# Reading a minibinder's interface with ribosomal protein cS23

The starting design is a 78-residue minibinder that lays its second and third helices across strands and loops of its target, the small ribosomal subunit protein cS23 from Corallinoideae.

Target sequence: MKKFTFKILWLENNVALAIDHVVDHGYSPLTSYFFWPRNDAWVQIKTELDSKPWISENDKIDLLNKATAIINYWQENGKEKSILKAQNKFPEFIFCGNN

Starting design: QSYFSENFTIEDAERALRRAKEYGVSSQLIAALEDYIERARRAEAAGDSDEVRRNLRDVGVLIYYAVRYEMPLLALAQ

The predicted pose of the binder on its target:
Amino acid sequence: MKKFTFKILWLENNVALAIDHVVDHGYSPLTSYFFWPRNDAWVQIKTELDSKPWISENDKIDLLNKATAIINYWQENGKEKSILKAQNKFPEFIFCGNN
Amino acid sequence: QSYFSENFTIEDAERALRRAKEYGVSSQLIAALEDYIERARRAEAAGDSDEVRRNLRDVGVLIYYAVRYEMPLLALAQ
């Protein structure tokens, strides 16, 4: 069963990441949005997850690996990548933004 | 597609920031909006109109997808 999902804001000067907890009747916010490269969003996510002892270590590792992947994708492919290409690469995430 | 008109100004973004603060939007969104507006003002002073527009388009996304979502939820809380 899927426990978590990412919400991604696909911006021109940043990418913003938030995590929702999947619950029986929808989604519950787990974190606020963290902005890369405005801040080190990876560290912010790690700190937030570490503050929640009920999240398993395996889930934390999985979430942090996914955060690394989307941040790297945004940074390496720059402003030329469309939100549609990002959605195709990461179909499990929820994307919002301009094309 | 842009969710804001090309006539959206720095002053419009500053007004949106004030409304977001009034409704208690999250500190992370407020900080991001403040940073975008500061960068847009610096770009304007440097004559870099393309960078002004890039920052304001990001503000539009934040307002449409994040701030608006938080504002209706906060307005309904008792």

Helix 2 meets target N14, F34, F35 and R38. Helix 3 runs from the target's L11–N13 loop past G97 and C96 to Y33. Every structure and binding outcome here comes from computation, with no measurement behind it. Each mutant is built on the running best and compared with it, and substitutions always name binder residues.

## The middle of the interface and its polar rim

Binder V61, in helix 3, rests against target L11 and G97. Is the design a worse binder after V61→L than the running best is?

Result: Yes, it is predicted to bind far worse. The model finds no reliable placement for it, which suggests that this spot has little room for a longer, differently branched side chain.

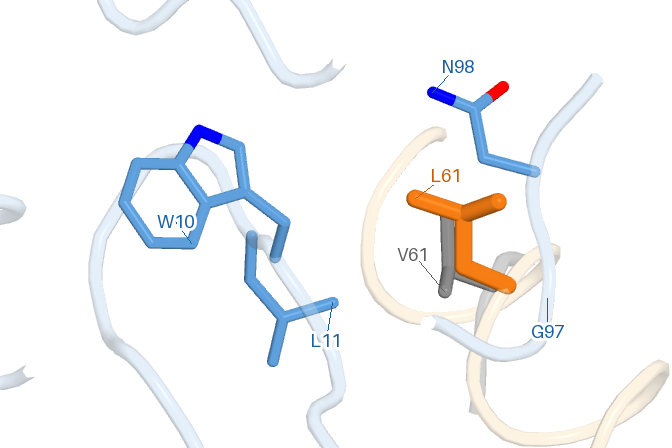
V61→L near target L11 and G97, with the old side chain gray, the new one orange and the target's residues blue. Throughout, dashed lines are the polar contacts of just the one model drawn; a bond that most other predictions lack is treated as absent in the text.

Binder Q28, in helix 2, lies against target F34. Is there any binding penalty from Q28→F?

Result: Yes, a large predicted penalty. The ring settles against target S32 and Y33 instead of F34. Binder Y64 and Y65 also gain packing, so the contacts do not readily explain the loss.

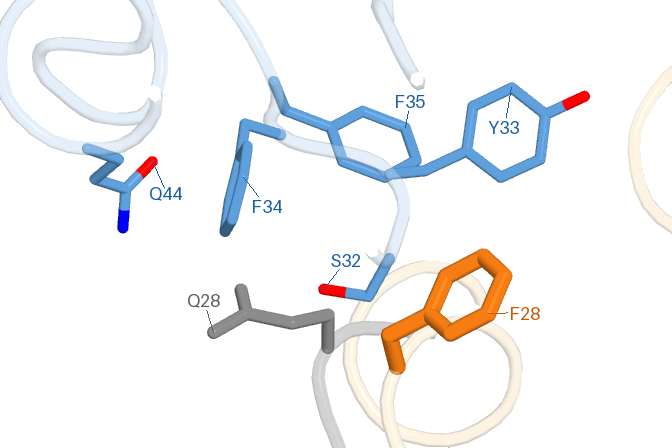
Q28→F beside target S32, Y33 and F34.

Binder Y36 hydrogen-bonds to target N14, while binder R54 leans on target E12. True or false: Y36→N/R54→E would cost the design some binding?

Result: True, much of the predicted binding is lost. No dependable complex emerges. Asparagine may fall short of target N14, and glutamate may repel target E12, but the two effects cannot be separated.

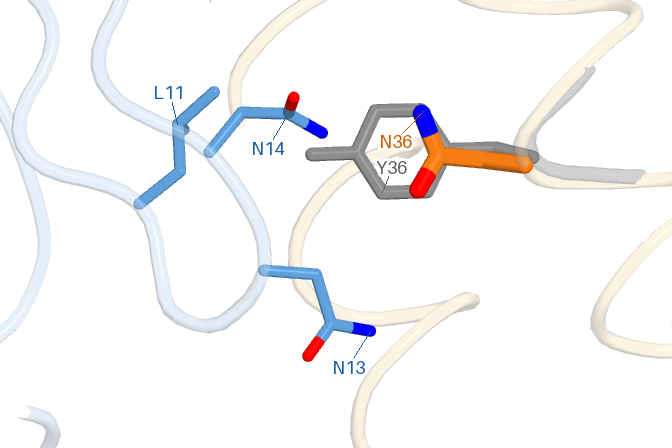
Y36→N, overlaid on the earlier pose, with target L11, N13 and N14.

Binder A32 touches the ring of target F35. What happens to binding when the design carries A32→V?

Result: Predicted binding deteriorates. Valine keeps target F35 and reaches R38, while binder E51 loses its hydrogen bond to target N13. The added bulk may nudge the helices, though other contacts are gained and the cause is unclear.

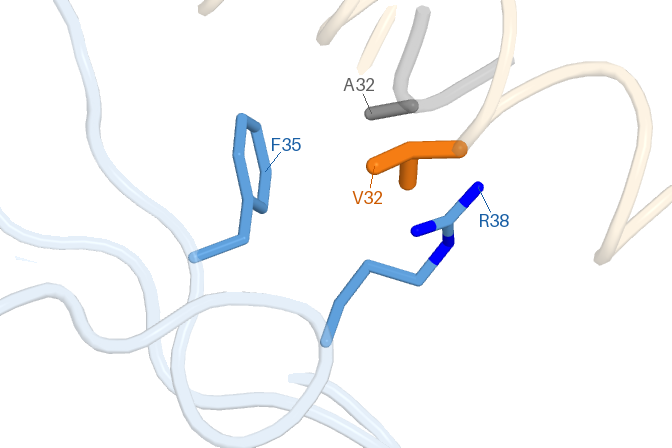
A32→V next to target F35 and R38.

Binder S2, in a loop, only grazes target N98, and binder N55, in helix 3, hydrogen-bonds to target N13. In the model, does S2→E/N55→F tighten or loosen the complex?

Result: It loosens the modelled complex greatly, leaving the binder's position uncertain. Phenylalanine cannot replace the amide's hydrogen bond, a plausible cause, although the new glutamate may contribute.

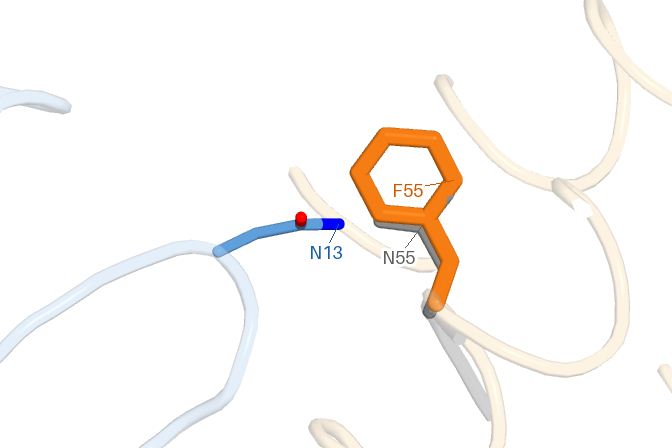
N55→F, overlaid on the earlier pose, beside target N13.

## Helix 3 against the target's strands

Binder L62 presses on target F35. Does the design bind worse after L62→W than the running best does?

Result: Yes, far worse in the prediction. It has no well-defined docking position. Tryptophan is hydrophobic too, but its double ring is probably too large for the space leucine fills.

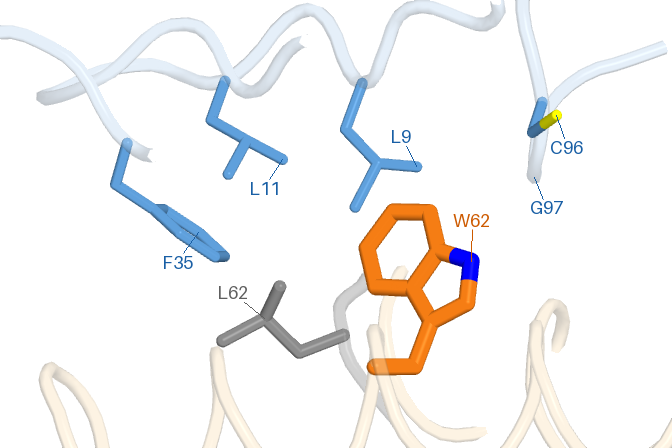
L62→W among target L9, L11 and F35.

Binder Y65 covers C96 on a target strand. Any binding penalty from Y65→R?

Result: Yes, the model gives a penalty. Arginine still touches target C96, but a flexible, charged side chain probably suits this nonpolar patch less well than a flat ring.

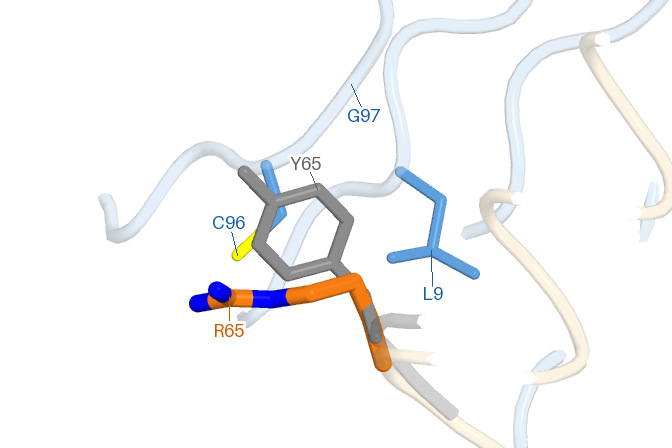
Y65→R near target L9, C96 and G97.

The running best therefore still has Y65 over target C96. True or false: Y65→F would cost it some binding?

Result: False; it gains predicted binding, and this mutant becomes the running best. Phenylalanine keeps the contact with target C96, while binder Y3 now meets target G97 and N98, with a backbone hydrogen bond to the latter. Only a hydroxyl has gone, so the patch seems to prefer a wholly nonpolar ring, perhaps because shielding a hydroxyl from water is costly.

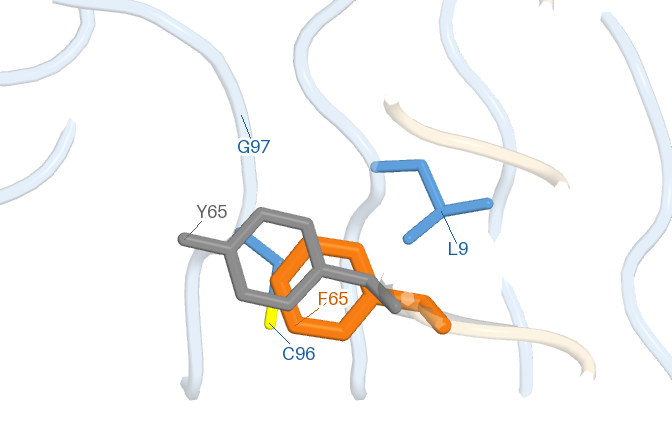
Y65→F near target L9, C96 and G97.

## Around the target's N13 and R38 loops

Binder S2 brushes target N98, and binder Y36 hydrogen-bonds to target N14. What happens to binding with S2→L/Y36→S?

Result: Predicted binding deteriorates sharply. The model cannot place this mutant with confidence. Serine retains a hydroxyl but lacks tyrosine's reach and surface, which may matter, though the leucine's share is unknown.

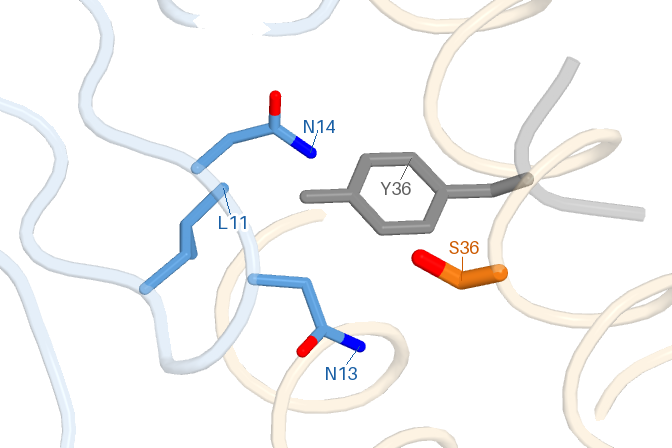
Y36→S facing target L11, N13 and N14.

In the running best, R54 makes only glancing contact with target E12 and N13, while binder L62 sits on target F35. Does R54→V/L62→S tighten or loosen the modelled complex?

Result: It loosens the modelled complex a great deal, and no convincing arrangement remains. Serine probably leaves a hydrophobic space unfilled, and valine is less favorable in a helix than arginine. Either could contribute.

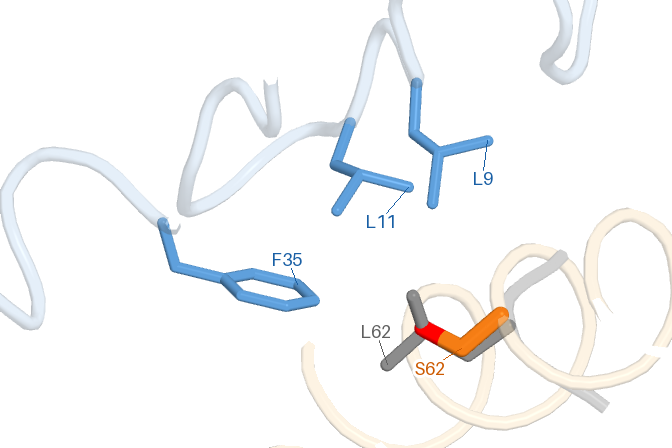
L62→S, overlaid on the earlier pose, with target L9, L11 and F35.

Binder D35 lies against target R38, and binder F65 against target C96. Is the design a worse binder after D35→H/F65→I?

Result: Yes, it is expected to bind far worse. Its placement becomes unreliable. The pair removes both a negative charge beside an arginine and a ring from a nonpolar patch, and either loss might be responsible.

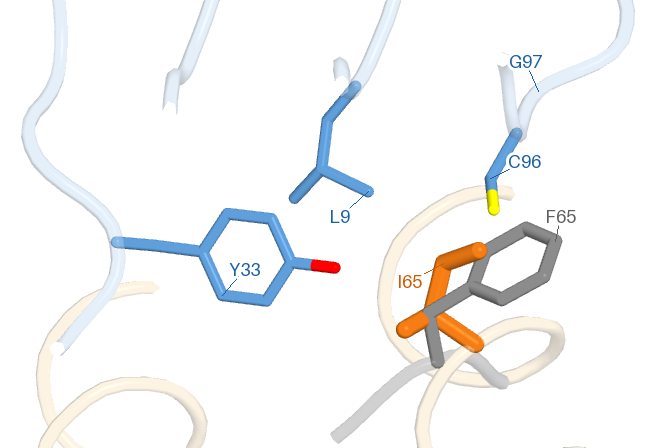
F65→I among target L9, Y33 and C96.

Binder A31 scarcely reaches target R38, while binder Y36 has its hydrogen bond to target N14. Any binding penalty from A31→Q/Y36→F?

Result: Yes, a heavy computed penalty. Binder Q31 makes a backbone hydrogen bond with target R38, and binder F36 nestles against target L11, N14 and F35 without tyrosine's hydrogen bond. That hydroxyl may be worth more than the added packing, but the glutamine could also be at fault.

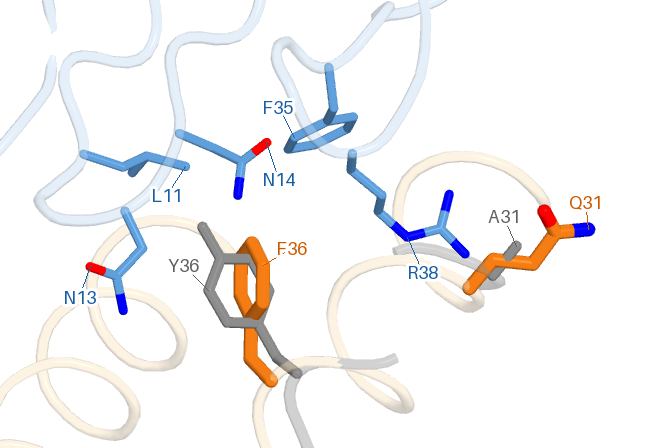
A31→Q/Y36→F with target L11, N14, F35 and R38.

## The target's P29–F35 stretch

Binder Q28 currently touches target S32 and F34. True or false: shortening it with Q28→N would cost some binding?

Result: True, predicted binding is lost. Asparagine hydrogen-bonds to target S32 and the backbone of Y33, but gives up F34. Since polar groups can already bond with water, the new bonds may not repay the lost packing.

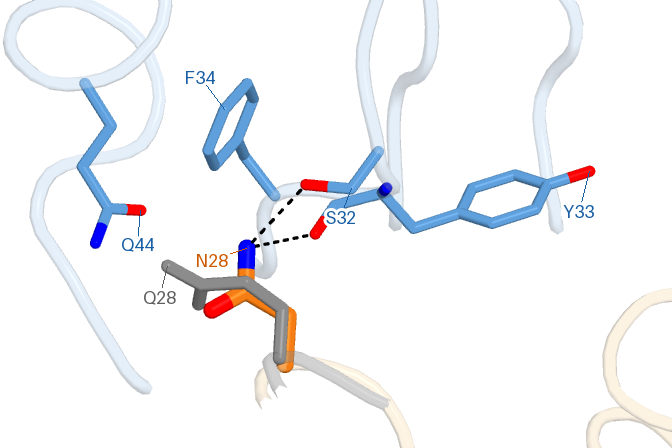
Q28→N beside target S32, Y33 and F34.

Binder Q28 thus stays on target S32 and F34, while binder P72, late in helix 3, has no lasting contact with the target. What happens to binding with Q28→N/P72→R?

Result: Predicted binding improves, and both substitutions join F65 in the running best. Binder N28 now meets target F35 and hydrogen-bonds to Q44, and binder R72 rests on target P29. Binder Y36 and R39 gain contacts around target N13, while binder Y3 and E51 lose some.

Because Q28→N alone is unfavorable, P72→R makes the difference in this background, although it is never tried by itself. Its charge is an unlikely explanation, as it lies near the positive K7 of the target. Added packing, or relief of a proline's distortion of the helix, seems more plausible.

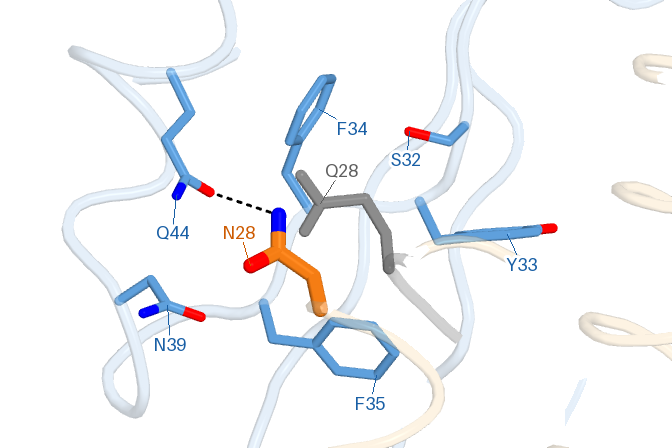
Q28→N with target Y33, F35 and Q44.

Binder A31 skims target R38, and binder L73 spreads across target P29, L30, T31 and S32. In the model, does A31→N/L73→S tighten or loosen the complex?

Result: It loosens the modelled complex severely. Asparagine leans on target R38, but serine retains only target P29. Uncovering that loop is a likely cost, though neither substitution is tested separately.

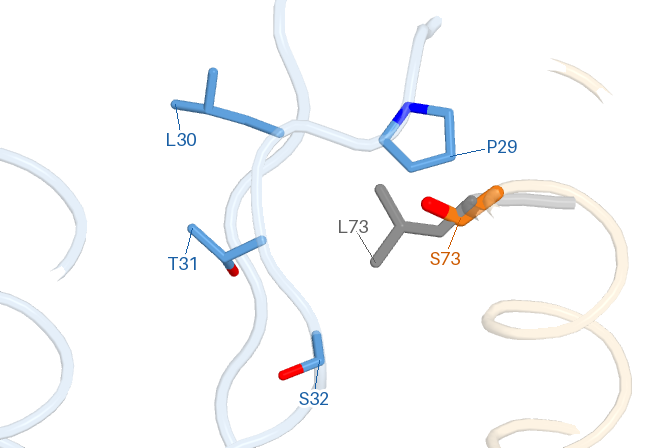
L73→S along target P29, L30, T31 and S32.

## Along the length of helix 3

Binder F65 now lies against both L9 and C96 of the target. Does the design bind worse after F65→R than the running best does?

Result: Yes, it is predicted to bind far worse. Arginine finds no stable partner and the binder shifts, with N28 leaving target F35 and Q44, and binder Y36 leaving target L11. As with Y65→R, the patch appears poorly suited to a charged side chain.

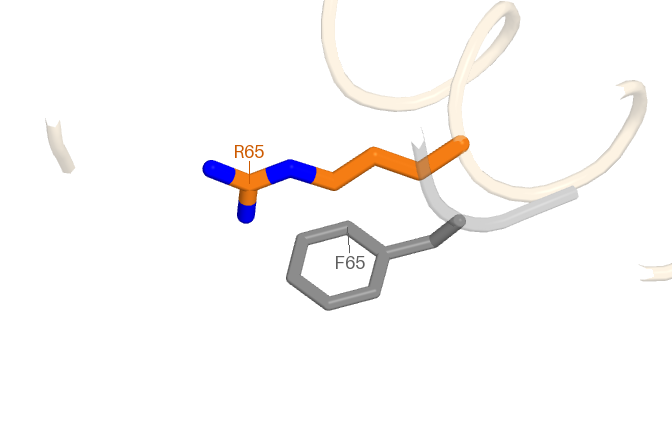
F65→R, with the old binder overlaid on the new pose and no target residue near enough to draw.

Binder R57 touches target N98 and shares a backbone hydrogen bond with it. Binder D58 contacts target L11 and hydrogen-bonds to the backbone of target E12. Any binding penalty from R57→T/D58→W?

Result: Yes, a large one in the prediction. The binder adopts a different pose, with tryptophan against target K46, E57, K60, I61 and L64, and threonine just brushing target I61. Losing aspartate's hold on the loop backbone may release the original site, but the arginine is lost too.

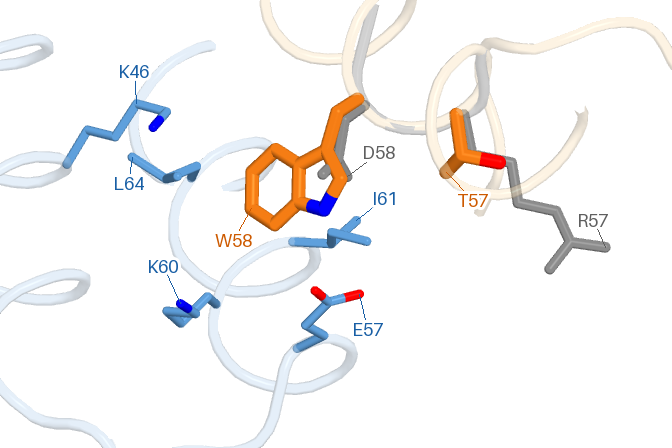
R57→T/D58→W, with the old binder overlaid on the new pose, near target K46, E57, K60, I61 and L64.

Binder A32 sits on target F35, and binder L73 covers the target's P29–S32 loop. True or false: A32→E/L73→R would cost some binding?

Result: True, computed binding falls. Glutamate forms a salt bridge with target R38 and a hydrogen bond to N14, and arginine forms a salt bridge with target E48. However, position 73 lets go of target L30, binder N28 of target Q44, and binder Y36 of target L11. The charge pairs may not repay those losses and the cost of shedding water.

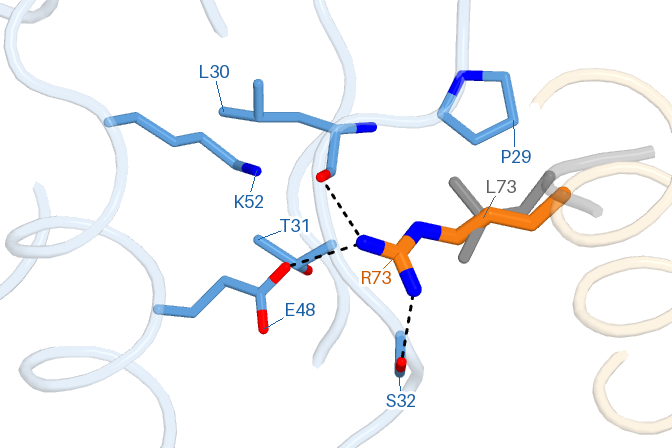
L73→R near target P29, T31, S32 and E48.

## What the target wants from a binder

The best design overall carries Q28→N/Y65→F/P72→R. It is predicted to bind far better than the start, with a confidently modelled interface.

Final design: QSYFSENFTIEDAERALRRAKEYGVSSNLIAALEDYIERARRAEAAGDSDEVRRNLRDVGVLIYFAVRYEMRLLALAQ

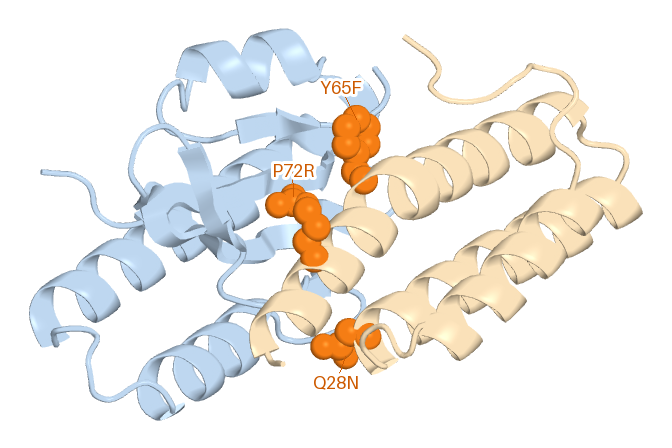
The final complex, with the target pale blue, the binder pale orange and the side chains that differ from the start as orange spheres.

The predictions favor a closely fitted, nonpolar center: on the binder, a small A32 against target F35, modestly sized V61 and L62 against target L11, and phenylalanine at 65 over target L9 and C96. The larger side chains tried at binder positions 32, 61 and 62 all fare worse, as does arginine at 65.

Around that center, the favored design keeps polar groups that reach the target's backbone, with binder Y36 bonding to target N13 and N14, and binder D58 to target E12. Binder L73 covers the target's P29–S32 loop. The case for keeping these residues rests on paired substitutions, so it is less direct. Binder Y69 and E70 also bond to the target's backbone, but are never varied.

At the edge, the predictions favor binder N28 together with R72, and disfavor either asparagine or phenylalanine at 28 on its own. They argue against crowding the center, placing charge on the target's C96 patch, or assuming that an added hydrogen bond or salt bridge will repay lost packing.